The target is a bacterial aspartyl/asparaginyl/proline hydroxylase domain-containing protein.

Target sequence, possibly a single domain of the protein: MSFLSAFAEEQGGELSRAKLVSLPPGHRVYPHIDRGEYYALRNRYHLVLQAGAGSWLKTADETVHMQEGELWWFDNKSIHEAFNGTDTDRIHFIFDLKPGATND

Starting nanobody, numbered sequentially rather than by an antibody scheme: QVQLVESGGGSVQAGGSLRLSCAASGRTVSDISMAWFRQAPGKERENVAVILPFMGVTYYAESVKGRFTISRDNAKNTVYLQMNSLKPEDTAVYYCAASTSLDYDIGDPNGYDYWGQGTQVTVSS

A model of the two together, with the target as the first chain:
């Protein structure tokens, strides 16, 4: 059983979009909210494939460094931003799970 | 700059197995996304399986999950699709694809910039 299938089953969610996303050296994702019904119905996860020590995510409450190999969830319906202060690409595998109708 | 050559297609009865191979040149298969797509007559090309660069996380279309396995052999620079418990609805031309992009939807054929010629898989009832 693949990691994604096992994780989706464990969370009781249906896999929706799955994307590879990079943030080049010195680039940022400016403060924003993931808007719309698609995002409102889904939880977005980040699996960190590559990230240097100077790469960070800022949410309303905290600034964090998401390390390579980590699986993260954060509230993408609240304001968030990111910066890659390193000399390598930040590469994340991003996937969305739509929770089932069950009371999980 | 990436070339992909598929092999291993053919005819098989329902319940049978086939293994497709995709020999790559020009790039190391572990540094790029590799995928299998298929296209049945009258239908759009659809993603079957993806193997991501680096850690090799895999993704499968729901219709093949549990029956198909994508894998890679870095020494041979080759990606495989092991297809078990084949059904007539698996009949299609199967394409190996590669993406050097680091920003794309992994199931979208438009995100893949290199394609093989395709290999026919036919599953008889």
């Amino acid at each position: 059983m693949s990691f994604l299938s096992a994780f989706a089953e464990e969370q009781g969610g249906e896999l929706s979009r799955a994307k590879l996303v990079s943030l080049p050296p010195g680039h940022r994702v400016y403060p924003h909210i993931d808007r719309g019904e698609y995002y409102a119905l889904r939880n977005r996860y980040h699996l960190v494939l590559q990230a240097g020590a100077g790469s960070w995510l800022k949410t309303a409450d905290e600034t964090v460094h998401m390390q390579e190999g980590e699986l993260w969830w954060f509230d993408n319906k609240s304001i968030h931003e990111a910066f890659n202060g390193t000399d390598t690409d930040r590469i994340h595998f991003i996937f969305d799970l739509k929770p089932g109708a069950t009371n999980d | 700059q990436v070339q992909l050559v598929e092999s291993g297609g053919g005819s098989v009865q329902a319940g049978g197995s086939l293994r497709l191979s995709c020999a790559a040149s020009g790039r190391t298969v572990s540094d790029i996304s590799m995928a299998w797509f298929r296209q049945a007559p009258g239908k759009e090309r659809e993603n079957v399986a993806v193997i991501l660069p680096f850690m090799g996380v895999t993704y499968y279309a729901e219709s093949v999950k549990g029956r198909f396995t994508i894998s890679r052999d870095n020494a041979k620079n080759t990606v495989y699709l092991q297809m078990n418990s084949l059904k007539p609805e698996d009949t299609a031309v199967y394409y190996c694809a590669a993406s050097t992009s680091l920003d794309y939807d992994i199931g979208d054929p438009n995100g893949y910039d290199y394609w093989g010629q395709g290999t026919q898989v036919t599953v008889s009832s």

All structures and binding outcomes that follow are computed, and none has been measured.

The first trial changes the binder's Ile106 to Val. This CDR3 isoleucine forms a backbone hydrogen bond with the target's Ala18 and rests against Ala18, Lys19 and Phe93. For the Val106 variant, we would expect stronger binding than for the starting design, and it becomes the running best. Valine keeps all these contacts. Elsewhere, the binder's Val57 reaches target Phe93, its Tyr59 reaches Ala18, and its Leu102 gains a backbone hydrogen bond with Val21 while giving up packing against Ser22. The shorter side chain probably lets both CDR2 and CDR3 settle more closely.

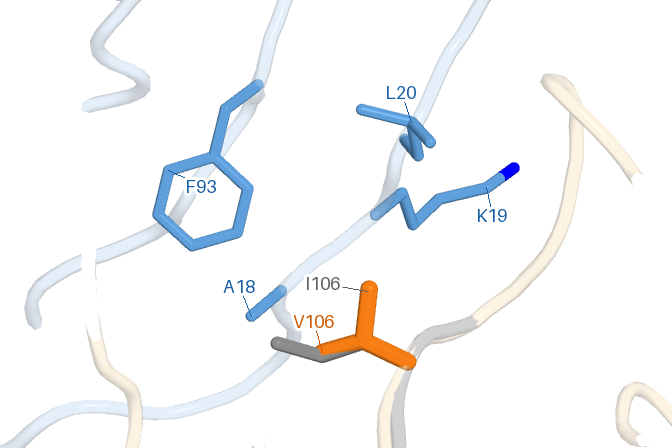
Ile106 to Val beside target Ala18, Lys19, Leu20 and Phe93, with the old side chain in gray, the new one in orange and target residues in blue. Here and below, any dashes link polar atoms that lie close in one sampled model; the description keeps to bonds found in a majority of the models.

The second trial combines Val57 to Tyr with Tyr104 to Lys. Val57, in CDR2, touches the target's Leu47 and Phe93, while Tyr104, in CDR3, lies against target Leu20 and hydrogen-bonds to it backbone to backbone. Predicted affinity falls far below the running best's, and the pair is dropped. No reliable bound structure emerges. Tyrosine may be too large for the valine's space, and lysine puts a charge beside a nonpolar residue, but the two effects cannot be separated.

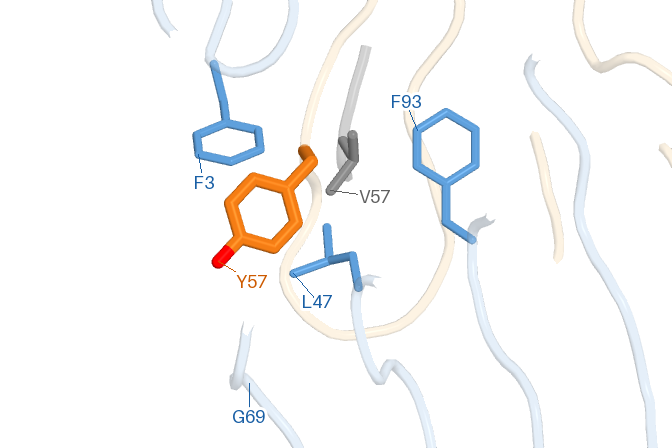
Val57 to Tyr, with target Phe3, Leu47, Gly69 and Phe93.

The third trial changes Met55 to Val and returns Val106 to Ile. The CDR2 methionine spans the target's Leu47, Leu49 and Gly69, and Val106 sits against Ala18, Lys19 and Phe93. It would seem that these mutations leave predicted affinity much lower, so neither is kept. The variant's placement on the target is uncertain. Since the starting design accommodates Ile106, suspicion falls on Val55, which lacks methionine's reach, although it is not tested alone.

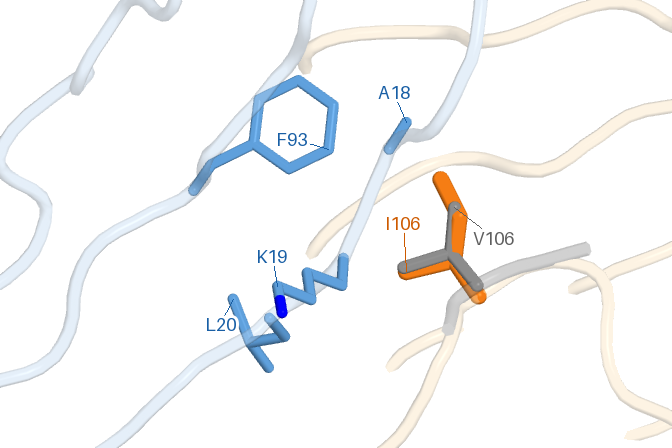
Val106 to Ile, with target Ala18, Lys19, Leu20 and Phe93.

The fourth trial changes only Val57 to Thr, at the binder's contact with target Leu47 and Phe93. We would expect this variant to bind more weakly than the running best, which stands. Again there is no dependable model of the complex. Threonine has nearly the shape of valine but carries a hydroxyl in place of a methyl, so the likely cost is placing a polar group against hydrocarbon side chains that cannot replace the water it loses.

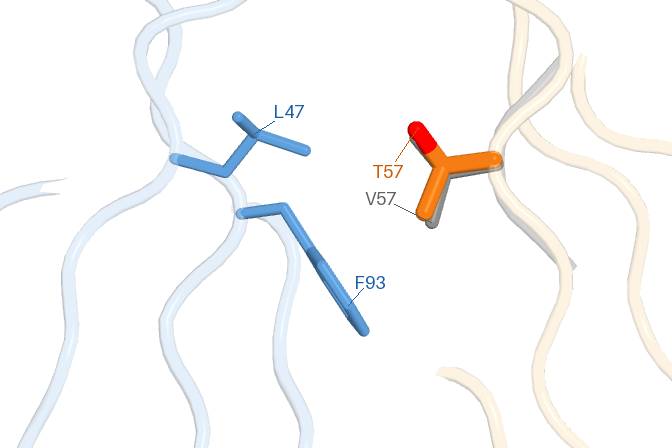
Val57 to Thr, with target Leu47 and Phe93.

The fifth trial pairs Tyr59 to Gly with Asp105 to Ser. The CDR2 tyrosine covers the target's helical Leu4 and its strand residues Leu15 and Ala18, and the CDR3 aspartate lies against target Lys19. The affinity prediction drops steeply, and both mutations are discarded. No binding mode is well defined. Glycine removes a broad packing surface and serine removes a negative charge beside a lysine, and either could account for the loss.

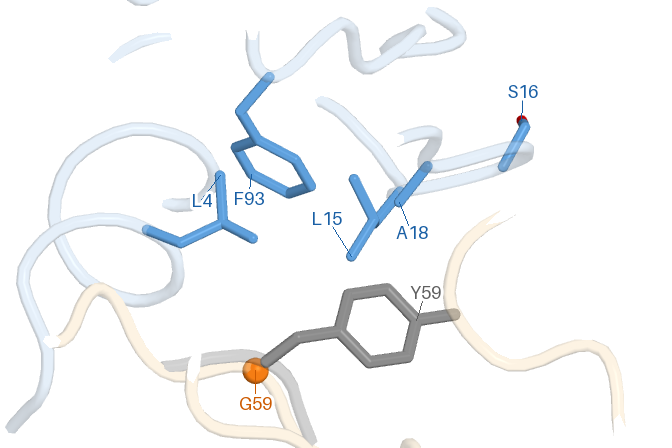
Tyr59 to Gly, laid onto the earlier design's pose, with target Leu4, Leu15, Ser16, Ala18 and Phe93.

The sixth trial changes Tyr59 to Phe, removing just the hydroxyl from the residue that covers target Leu4, Leu15 and Ala18. This appears to leave predicted affinity lower, and tyrosine stays. Of those partners, phenylalanine retains only Leu4. The binder's Val57 also loses target Phe93, though its Leu102 regains packing against Ser22. The hydroxyl may extend the side chain to the target's strand and hold the ring in position.

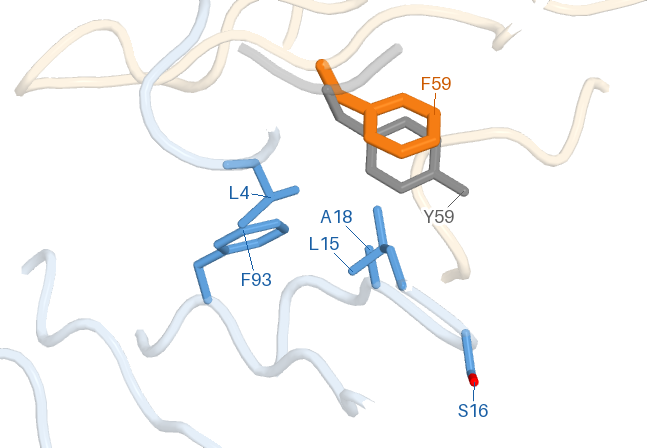
Tyr59 to Phe, with target Leu4, Leu15, Ser16, Ala18 and Phe93.

The seventh trial makes two CDR2 mutations, Leu52 to Glu and Thr58 to His. Leu52 rests on the target's Phe93, whereas Thr58 only grazes its Ser2 and Leu4. For this variant, we would expect far weaker binding than the running best's, and it is set aside. The model cannot place it with confidence. Burying a carboxylate against an aromatic ring is a plausible penalty, but the bulkier histidine may contribute too.

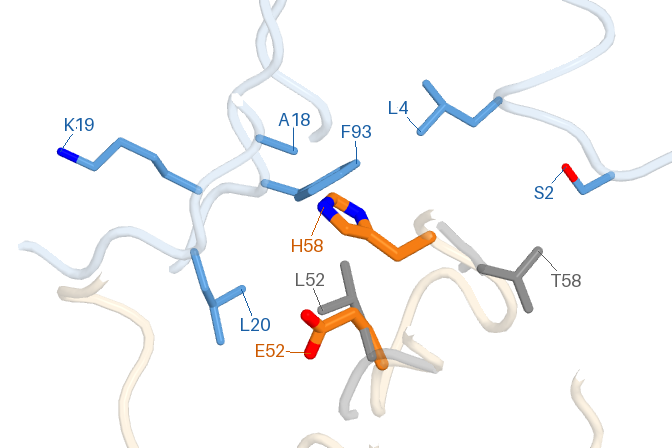
Leu52 to Glu and Thr58 to His, laid onto the earlier design's pose, with target Ser2, Leu4, Ala18, Lys19, Leu20 and Phe93.

The eighth trial changes Met55 to Leu, where the binder meets target Leu47, Leu49 and Gly69. Predicted affinity goes down, and methionine is retained. Leucine touches Leu49 but loses Leu47 and Gly69, while the binder's Leu102 picks up packing against target Ser22. Hydrophobicity alone seems insufficient here. A long, flexible, unbranched chain apparently covers the patch better, which would also fit the earlier result with valine.

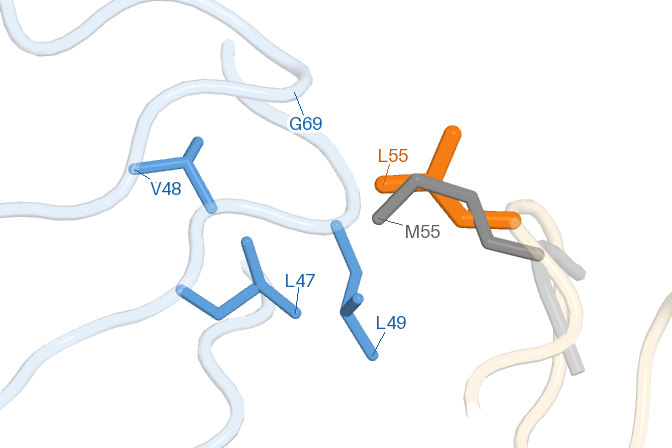
Met55 to Leu, with target Leu47, Val48, Leu49 and Gly69.

The ninth trial changes Tyr104 to Phe. The tyrosine lies against target Leu20 and shares a backbone hydrogen bond with it. It would seem that the mutation leaves predicted affinity higher, and this variant becomes the running best. The backbone bond survives, but the packing against Leu20 is lost, as is the contact between binder Val106 and target Phe93. The contacts therefore do not explain the gain, though they suggest that the hydroxyl is dispensable here.

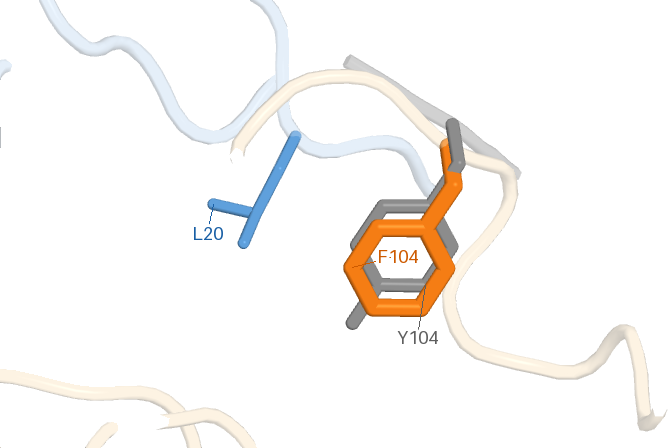
Tyr104 to Phe, with target Leu20.

The tenth trial changes Thr28 to Ser in CDR1, at a position with no persistent contact with the target. We would expect binding on par with the running best's, and the mutation is not carried forward. Serine makes no lasting contact either, so removing a methyl group here probably matters little to the interface.

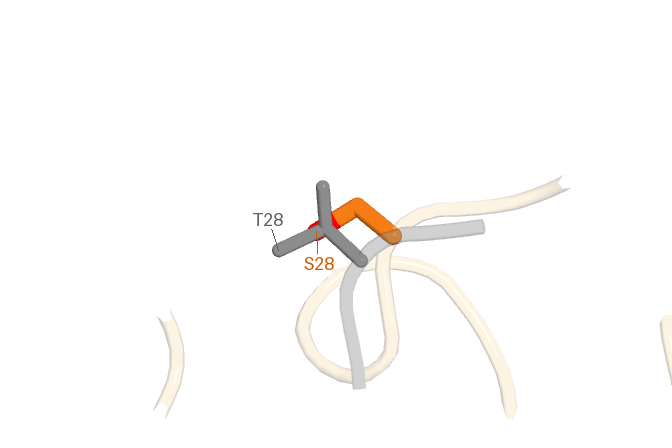
Thr28 to Ser, with no target residue near enough to be drawn.

The eleventh trial combines Leu52 to Tyr with Thr58 to Val. In the running best, Leu52 touches target Leu20 and Phe93, and Thr58 brushes Ser2 and Leu4. The computed affinity is sharply down, and neither mutation is adopted. No trustworthy complex is obtained. A tyrosine ring may crowd the space between Leu20 and Phe93, although the loss of the threonine hydroxyl cannot be excluded as a cause.

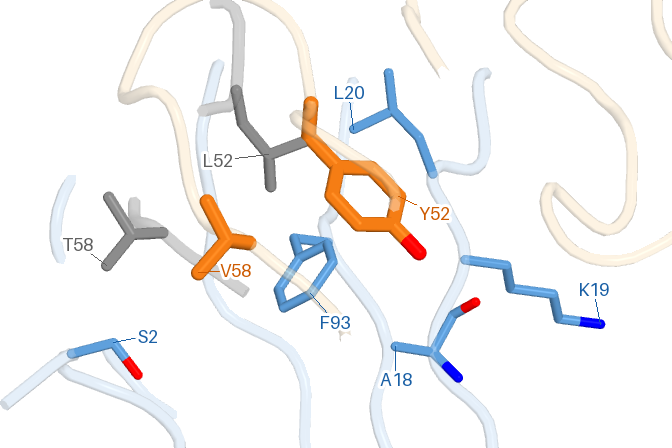
Leu52 to Tyr and Thr58 to Val, with target Ser2, Ala18, Lys19, Leu20 and Phe93.

The twelfth trial pairs Phe54 to Leu with Leu102 to Arg. Phe54, in CDR2, contacts the target's Leu49 and Ile91. Leu102, in CDR3, also touches Ile91, and its backbone hydrogen-bonds to those of target Val21 and Ser22. Together the mutations appear to leave predicted affinity higher, and both enter the running best. Leu54 keeps Leu49 but not Ile91, and Arg102 keeps all its predecessor's contacts. Arginine's aliphatic stem can plausibly stand in for leucine while its charge stays solvated. With no new contact, however, the gain is unexplained, and neither mutation can claim it alone.

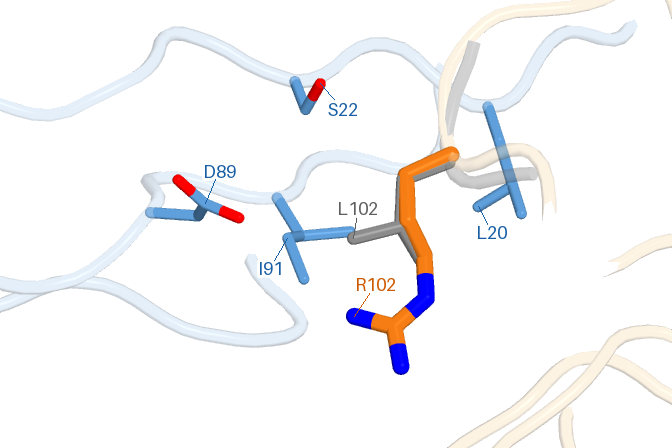
Leu102 to Arg, with target Leu20, Ser22, Asp89 and Ile91.

The thirteenth trial changes Phe104 to Trp, at a residue whose steady link to the target is its backbone hydrogen bond with Leu20. For this variant, we would expect much weaker binding than the running best's, so phenylalanine remains. Tryptophan keeps the bond and adds packing against Leu20, and the binder's Leu54 reaches target Gln50. Binder Arg102 gains packing and a hydrogen bond at Ser22, but loses Ile91 and its backbone bond with Val21. The larger ring probably shifts CDR3 along the target's strand, at a cost the new contacts do not repay.

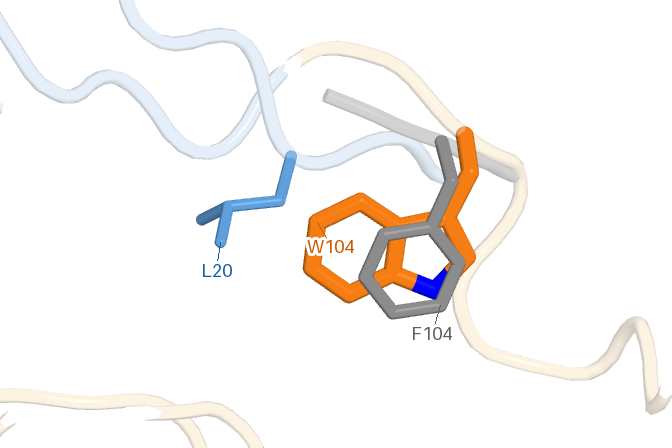
Phe104 to Trp, with target Leu20.

The fourteenth trial combines Arg102 to Trp with Asp105 to Gln. Arg102 pairs with the backbone of target Val21 and Ser22 and touches Ile91, while Asp105 now only skims Ala18 and Lys19. Predicted affinity falls heavily, and the running best is unchanged. The bound arrangement is unresolved. A rigid indole might disrupt backbone pairing that leucine and arginine both allow, or the lost negative charge near target Lys19 might matter.

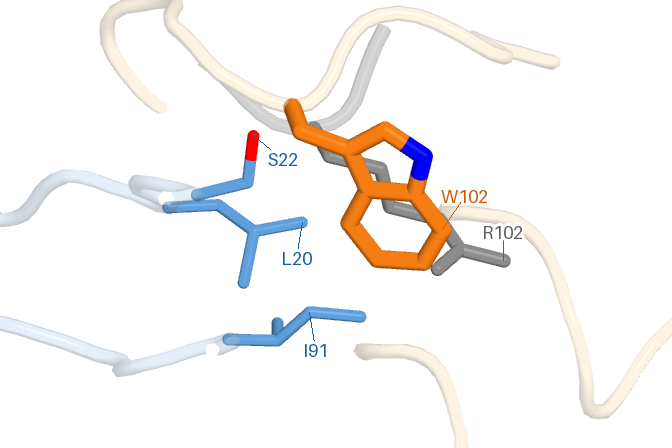
Arg102 to Trp, with target Leu20, Ser22 and Ile91.

The fifteenth trial changes Thr58 to Trp, where the binder makes only glancing contact with target Ser2 and Leu4. It would seem that this leaves predicted affinity far lower, and threonine is kept. The backbone of Trp58 gains a hydrogen bond to Ser2, but binder Arg102 loses its backbone bond with target Val21. Bulk at this edge may tilt the nanobody enough to loosen CDR3.

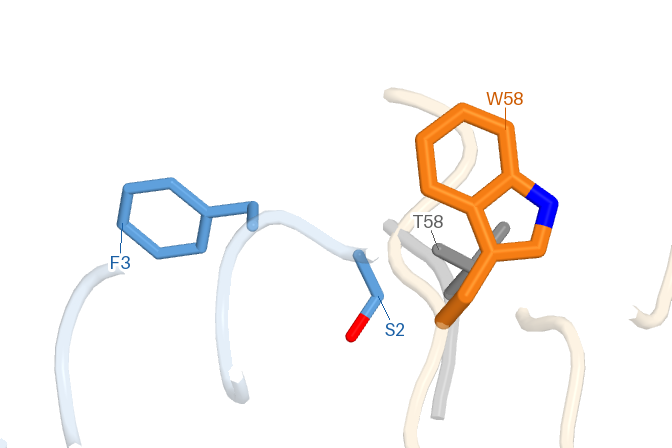
Thr58 to Trp, with target Ser2 and Phe3.

The sixteenth trial pairs Leu52 to Ala with Leu54 to Ile. Leu52 lies against target Leu20 and Phe93, and Leu54 against Leu49. We would expect this variant to bind more strongly than the running best, which it replaces. Ala52 keeps Phe93 while giving up Leu20, and Ile54 keeps Leu49. The binder's Val57 now reaches target Leu4, and its Tyr59 hydrogen-bonds to the backbone of Ser16. A smaller residue at 52 may let CDR2 sit closer, though the contribution of Ile54 is not separated from it.

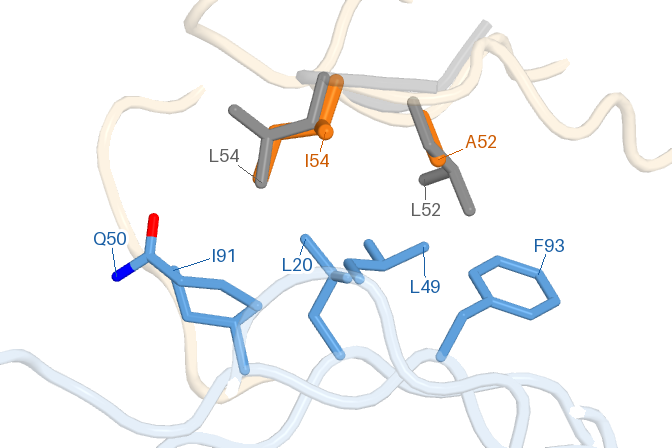
Leu52 to Ala and Leu54 to Ile, with target Leu20, Leu49, Gln50, Ile91 and Phe93.

This variant is the best overall, with a confidently modelled interface and far stronger predicted binding than the start. It carries Leu52 to Ala, Phe54 to Ile, Leu102 to Arg, Tyr104 to Phe and Ile106 to Val.

Final sequence: QVQLVESGGGSVQAGGSLRLSCAASGRTVSDISMAWFRQAPGKERENVAVIAPIMGVTYYAESVKGRFTISRDNAKNTVYLQMNSLKPEDTAVYYCAASTSRDFDVGDPNGYDYWGQGTQVTVSS

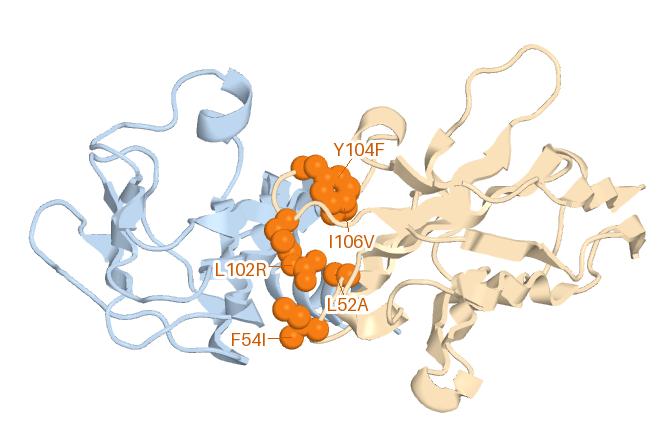
The final complex, with the target in pale blue, the binder in pale orange and side chains that differ from the start as orange spheres.

For this target, the predictions favor a binder that pairs its backbone with the strand from Ala18 to Ser22 and covers the neighboring hydrophobic surface. Binder positions 102, 104 and 106 provide the pairing. Valine is preferred to isoleucine at 106, phenylalanine to tyrosine or tryptophan at 104, and arginine is accommodated at 102 beside target Ile91.

CDR2 supplies most of the packing. Here the predictions favor methionine at 55 across target Leu47, Leu49 and Gly69, nonpolar valine at 57 against Leu4, Leu47 and Phe93, and tyrosine at 59, hydroxyl included, over Leu4, Leu15, Ser16 and Ala18. Binder Pro53, never varied, rests on target Leu20. Alanine at 52 and isoleucine at 54 suit target Phe93 and Leu49 respectively, though they are supported only as a pair.

The predictions argue against branched replacements for the binder's Met55, a polar group at 57, and tryptophan at 58 or 104. More tentatively, since the evidence comes from paired mutations, they disfavor charge or a large ring at 52 and the loss of Asp105. An added contact appears to be a poor trade when it disturbs CDR3's pairing with the target's strand.